The surface this binder covers is mostly helical, a patch of nonpolar side chains bordered by polar and charged ones. It belongs to a NIPSNAP domain-containing protein from Alphaproteobacteria.

The target sequence: MIIDHRTYTVRHGHMKQYLEQFERVALPIQLRHLGKFIGSFVSDIGPQNQVVHIWAYDDITDRETRRANMAADPEWQAFLTLNAGSFVAQENKILKPTTFTKL

The starting design, a 77-residue minibinder: SKPLEEMNVDEFIAEAKAFLEKLWAAVPGPNEKLAKFFGALLKLFVPMIKMGNPADRVELYEEFRDNAIALYRAALQ

Here is the predicted structure of the unmutated complex.
């Protein structure tokens, strides 16, 4: 199992709009293609305007296959286009869960 | 006719539909792939412009329009 920990810095003043659009438009598309949705979290204290989306996959090959399938979906291509101005930065880490992690 | 800056949400939705219809009328013959993507683009545009800030509506429509044009051009080779 691997964890895809994705951090996005959202354009200032756009977090509420982004979260509504993600929940209602992006997330249903991602749930059809990606692995296990672990959760999404917004920065409350610390670096501002950040959201973290966390997904689990069986391995790197599973992640690459599922992301390629999503990239081919016309709905996902449309979302990326219509969301293009929302992010000023993004980063990701691929993590391994610890032996005491429950998922 | 109406400037984009003066449009409300319903007018933007009507403009988006009319723009796709105009491009579609110029497509020679059937094109299932283009029809699916035009469908997806409009399907997502409607909720996104309803949920978006008024100040961002013109930008969102311009992204919609520019991508519809790019898809149309790609379909013509």
């Amino acid at each position: 199992m691997i964890i895809d920990h994705r951090t996005y810095t959202v354009r200032h003043g756009h977090m509420k709009q982004y979260l509504e659009q993600f929940e209602r438009v992006a997330l249903p598309i991602q749930l059809r293609h990606l692995g296990k949705f672990i959760g999404s979290f917004v920065s409350d204290i610390g670096p501002q305007n950040q959201v973290v989306h966390i997904w689990a996959y069986d391995d790197i090959t599973d992640r690459e296959t599922r992301r390629a399938n999503m990239a081919a979906d016309p709905e996902w291509q449309a979302f990326l286009t219509l969301n293009a101005g929302s992010f000023v930065a993004q980063e990701n880490k691929i993590l391994k869960p610890t032996t005491f992690t429950k998922l | 006719s109406k400037p984009l800056e003066e449009m409300n949400v319903d007018e933007f939705i009507a403009e988006a539909k009319a723009f796709l219809e105009k491009l579609w009328a110029a497509v020679p013959g059937p094109n299932e792939k283009l029809a699916k993507f035009f469908g997806a683009l409009l399907k997502l545009f409607v909720p996104m412009i309803k949920m978006g800030n008024p100040a961002d509506r013109v930008e969102l429509y311009e992204e919609f329009r520019d991508n519809a044009i790019a898809l149309y051009r790609a379909a013509l080779q």

All structures and binding changes here come from a model's assessment of each variant's interface, so they are computed, not measured.

The binder's second helix lies across the target's V25, A78, F79 and L82, while its third helix reaches the target's R11, T81 and L82. Every mutation is made in the binder, on the best version so far, which we call the working design.

What does G52A do to complex formation, given that this loop glycine only grazes the target's Q17 and Q21? Complex formation is predicted to be strongly favoured, and the variant becomes the working design. Alanine touches those glutamines just as lightly, but the binder's N53 now rests against Q17. Being less flexible than glycine, alanine may steady the loop in a useful shape.

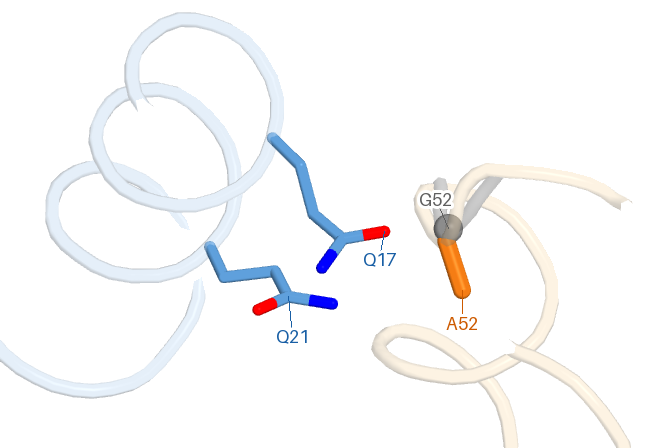
G52A beside the target's Q17 and Q21, with the old side chain gray, the new one orange and target residues blue. Each close-up shows one of several predicted models, with close polar atoms joined by dashes; only those that persist from model to model count as bonds in the text.

E59, on the binder's third helix, forms a salt bridge with the target's R11. Does E59D undermine the working design? No, it is predicted to keep pace, and we stay with glutamate. The shorter aspartate makes no lasting target contact, which suggests that the bridge contributes little.

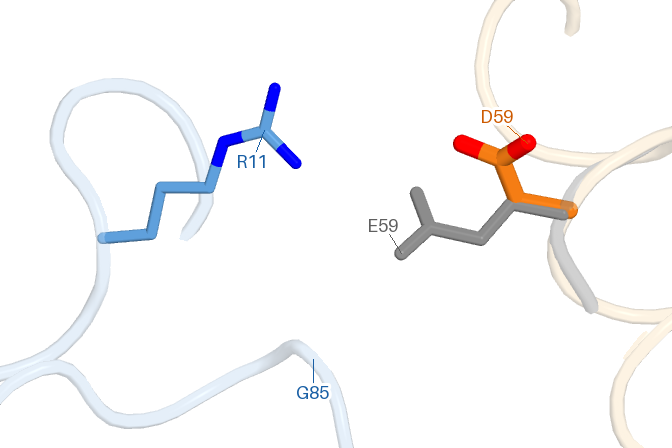
E59D with the target's R11 and G85.

On the same helix, D56 hydrogen-bonds to the target's H14. Is D56E better, worse or the same for binding? Worse, by prediction, so aspartate stays. Glutamate keeps the bond and also leans on H14, so the contacts do not explain the loss.

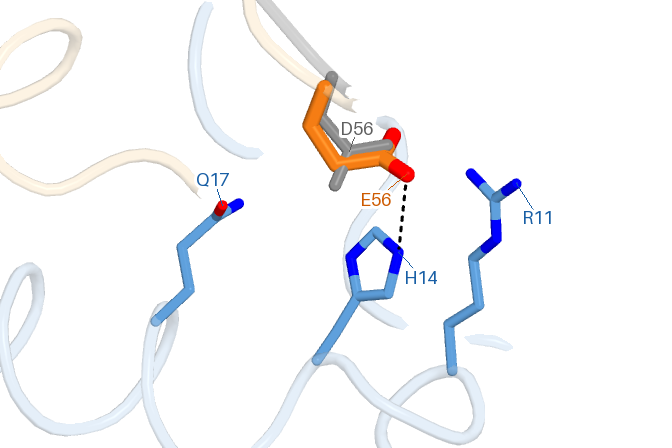
D56E with the target's R11, H14 and Q17.

L44, on the binder's second helix, sits against the target's V25, E75, A78 and F79. How does the L44A variant bind by comparison? It is predicted to bind more tightly, and we carry it forward. Alanine only brushes the target's V25, A78, F79 and L82, while the binder's F45 and M48 lose their contacts with L82 and V25, respectively. Perhaps a smaller side chain lets the helix settle more comfortably, though the contacts alone do not show why.

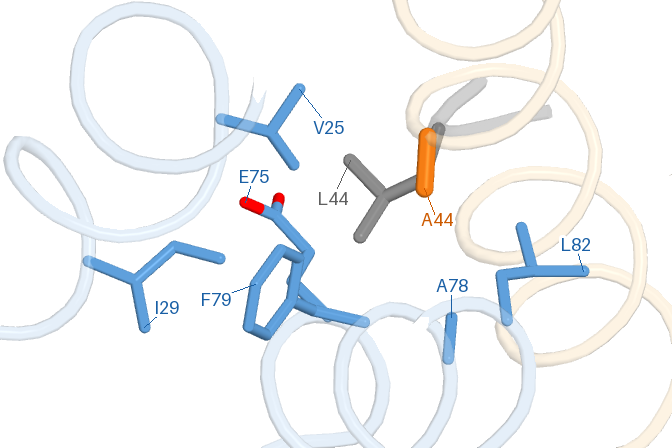
L44A among the target's V25, E75, A78, F79 and L82.

Is there any binding benefit from A44V, which enlarges that lightly touching alanine? Neither benefit nor harm is predicted, and alanine remains. Valine regains leucine's four target partners, the binder's F45 meets the target's L82 again, and the binder's D56 bonds to the target's H14. There seems to be room for a modest nonpolar side chain, but more contact need not mean a better interface.

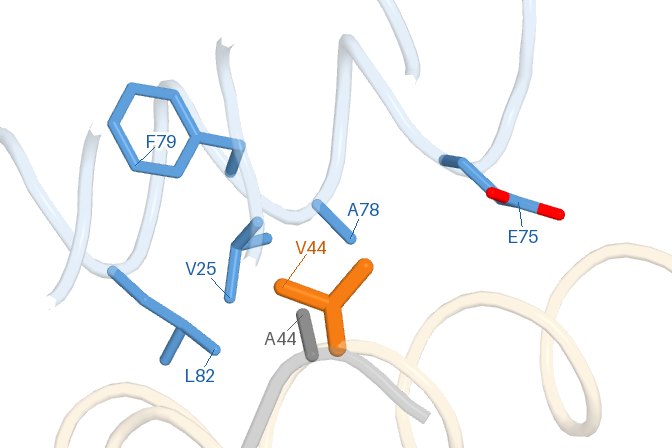
A44V among the target's V25, E75, A78, F79 and L82.

F64, on the binder's third helix, hardly reaches the target's L82. What would you expect F64D to do to the complex? Its formation is predicted to be strongly disfavoured, and we keep phenylalanine. The variant cannot be placed reliably on the target. One plausible reading is that the ring supports the binder's own nonpolar packing, which a charged aspartate would disrupt.

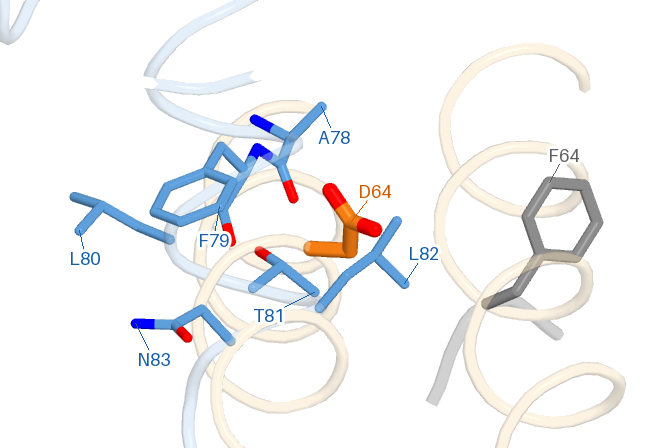
F64D laid onto the earlier design's pose, near the target's A78, T81 and L82.

M48, on the binder's second helix, lies against the target's Q21, F79 and L82, and its backbone hydrogen-bonds to Q21. Does M48V undercut that arrangement? Yes, predicted binding falls sharply, so methionine stays. No dependable bound arrangement emerges. Valine is short and branches close to the backbone, so it probably cannot match methionine's flexible reach into this patch.

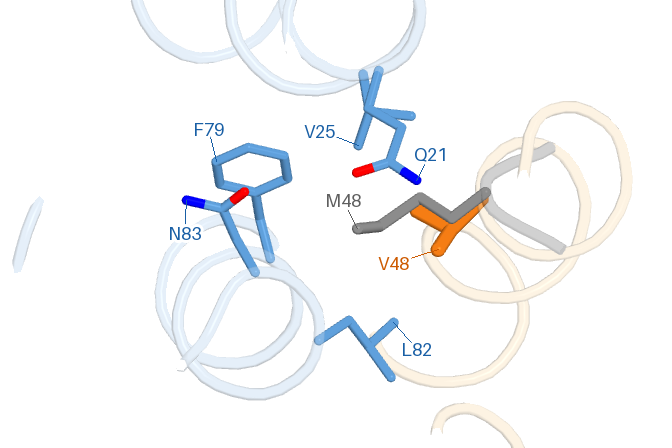
M48V with the target's Q21, V25, F79 and L82.

E63, on the binder's third helix, skims the target's T81 and L82. Is the charge reversal E63K better, worse or the same? Predicted binding is better, and lysine joins the working design. It lies against the target's L82 and hydrogen-bonds to the backbone of L82 and A84. The likely advantage is that lysine can donate hydrogen bonds to backbone carbonyls, which a charged glutamate cannot.

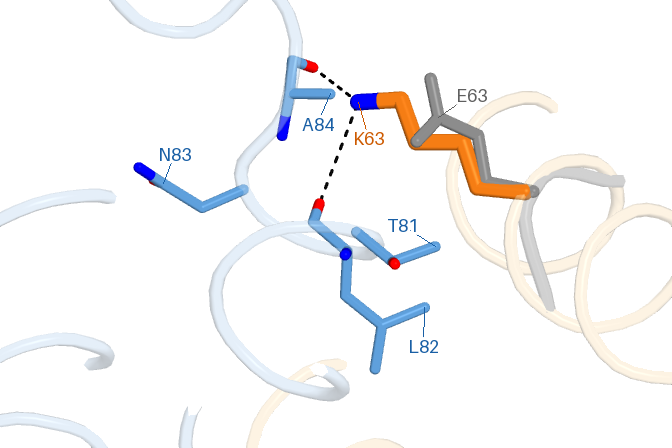
E63K with the target's T81, L82, N83 and A84.

F37, on the binder's second helix, rests on the target's P74. How does binding compare after F37Q? The variant is modelled to bind about as well, and the working design is unchanged. Glutamine scarcely meets P74, so the contact between ring and proline appears dispensable.

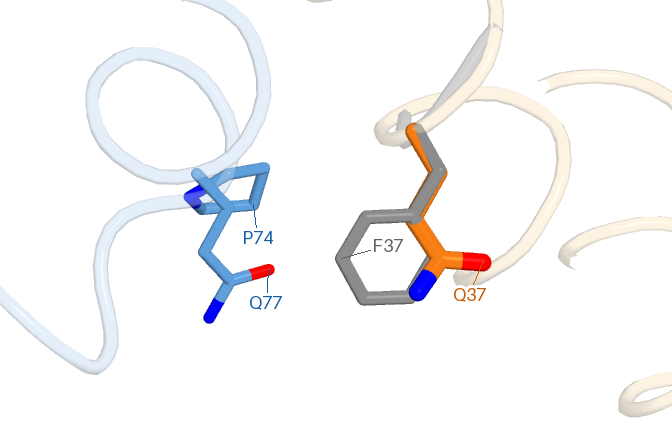
F37Q beside the target's P74 and Q77.

N67, on the binder's third helix, leans on the target's T81. Is anything gained by N67G? No gain or loss is predicted, so asparagine stays. Glycine has little contact with T81, while the binder's L41, F45 and M48 pick up the target's T81, L82 and V25, respectively. These may compensate, or the asparagine may simply matter little.

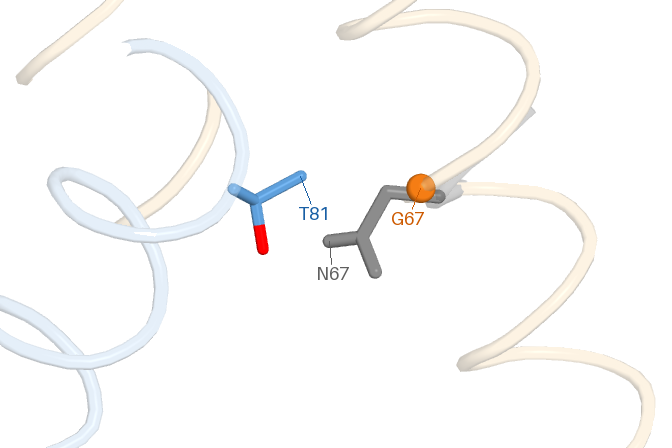
N67G beside the target's T81.

P47, in the binder's second helix, contacts the target's R24 and V25. What happens to complex formation with P47M? It is predicted to be essentially unaffected, and proline is retained. Methionine covers the same two residues. Although proline often strains a helix, replacing it apparently offers no advantage here, and the binder's K43 also stops nestling against the target's E75.

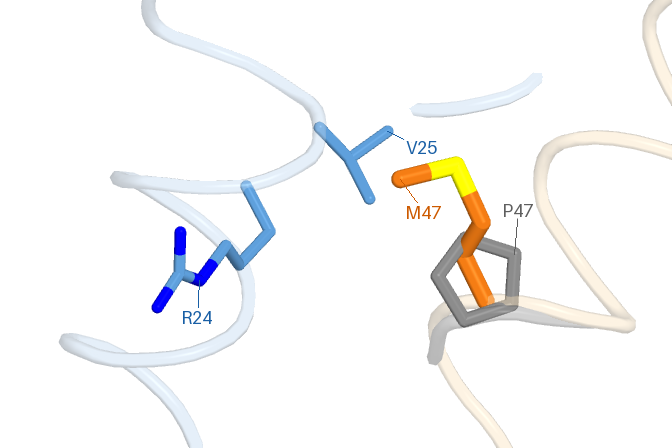
P47M with the target's R24 and V25.

Return to the binder's F64 and its glancing contact with the target's L82. Does F64M weaken the working design? No, predicted binding holds level, and we continue with phenylalanine. Methionine touches L82 just as faintly. Set beside the aspartate result, this suggests that the position needs nonpolar bulk, though not necessarily a ring.

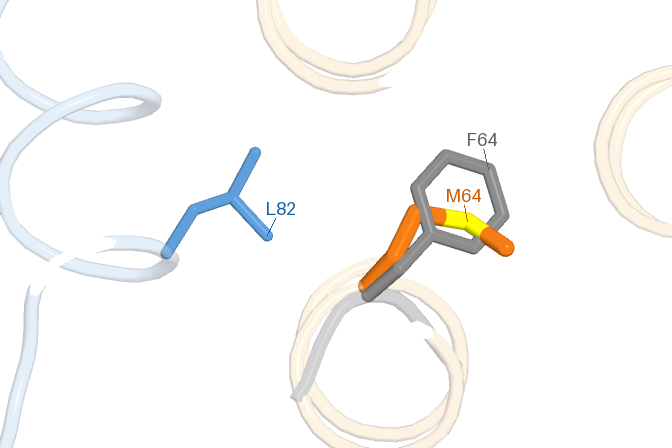
F64M near the target's L82.

The binder's A44 sits lightly over the target's V25, A78, F79 and L82. Would you call A44E better, worse or the same? Far worse, the prediction says, so alanine stays. Glutamate presses against the target's V25, E75 and A78, bringing its negative charge close to that of E75. Repulsion and the cost of burying a charge on a nonpolar surface probably both contribute.

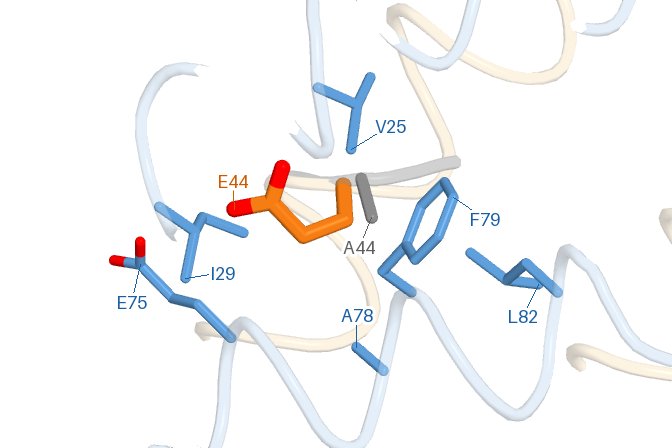
A44E among the target's V25, E75, A78, F79 and L82.

How does the design bind with M48N, which replaces the methionine spanning the target's Q21, F79 and L82? It is expected to bind much more weakly, and the mutation is dropped. There is no trustworthy pose from which to read contacts. Both polar asparagine and nonpolar valine fare badly here, so length probably matters along with nonpolar character.

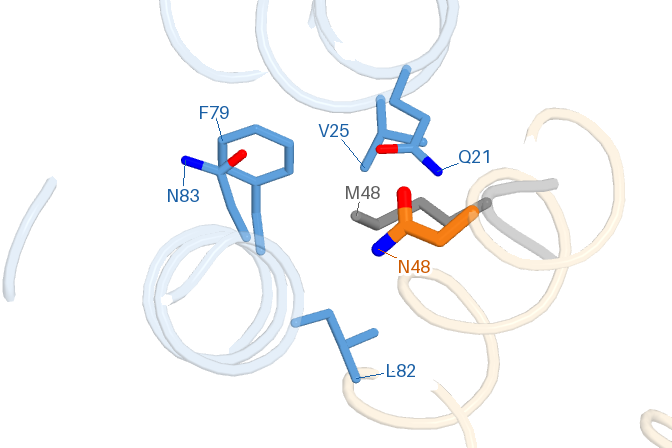
M48N laid onto the earlier design's pose, with the target's Q21, V25, F79 and L82.

M51, on the binder's second helix, lies along the target's E20, Q21 and R24. Does M51L bring any benefit? None is computed, nor any harm, and methionine remains. Leucine meets the same residues, and presumably either side chain can cover the carbon portions of these long polar neighbours.

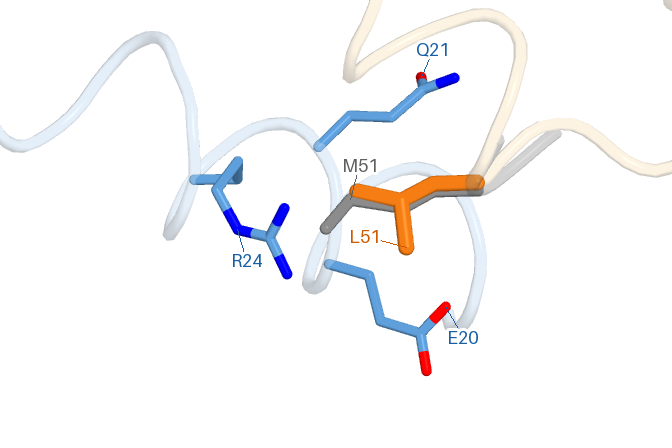
M51L with the target's E20, Q21 and R24.

What do you predict for N67S, which shortens the asparagine resting on the target's T81? Complex formation is computed to be about as favourable as before, and we keep asparagine. Serine only grazes T81. Together with glycine, it suggests that close contact here is optional.

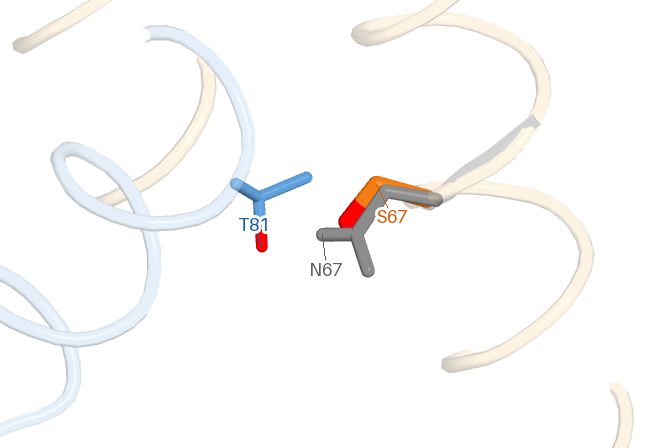
N67S beside the target's T81.

Does F37N, which exchanges the ring on the target's P74 for a small amide, compromise binding? No, the variant is predicted to keep up, and phenylalanine stays. Asparagine, like glutamine, makes only faint contact with P74, again implying that this edge of the interface bears little load.

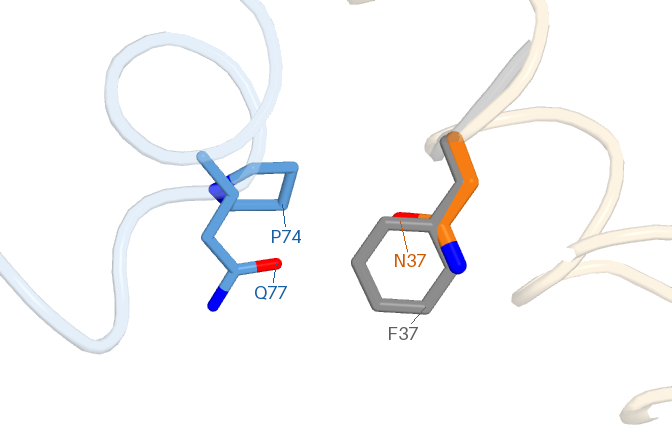
F37N beside the target's P74 and Q77.

The best design overall carries G52A, L44A and E63K. It has a confidently modelled interface and is predicted to bind far better than the start.

Its sequence: SKPLEEMNVDEFIAEAKAFLEKLWAAVPGPNEKLAKFFGALLKAFVPMIKMANPADRVELYEKFRDNAIALYRAALQ

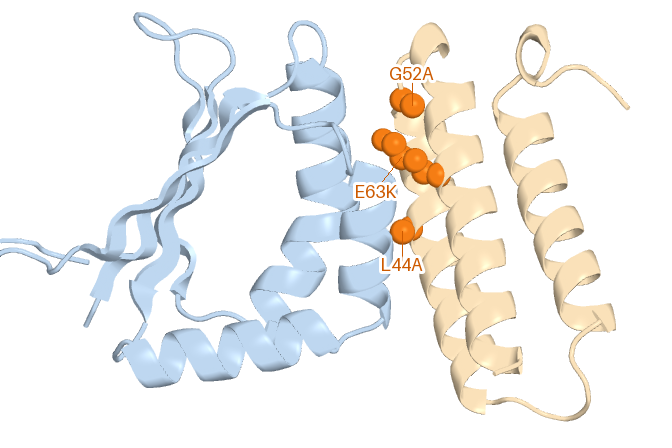
The whole final complex, with the target pale blue, the binder pale orange and the side chains that differ from the start as orange spheres.

So what does this target want from a binder? The predictions favour a long, flexible, nonpolar methionine at binder position 48, reaching the target's Q21, F79 and L82, and a small nonpolar residue, alanine or valine, at 44. They favour alanine over glycine in the loop at 52, aspartate over glutamate at 56, and lysine at 63 to bond with the target's backbone at L82 and A84. Binder position 64 does well with a bulky nonpolar residue even though it hardly meets the target, while 37, 47, 51, 59 and 67 tolerate the replacements tried. What the predictions most strongly advise against is shortening the side chain at 48, putting aspartate at 64, or placing a negative charge at 44, beside the target's E75.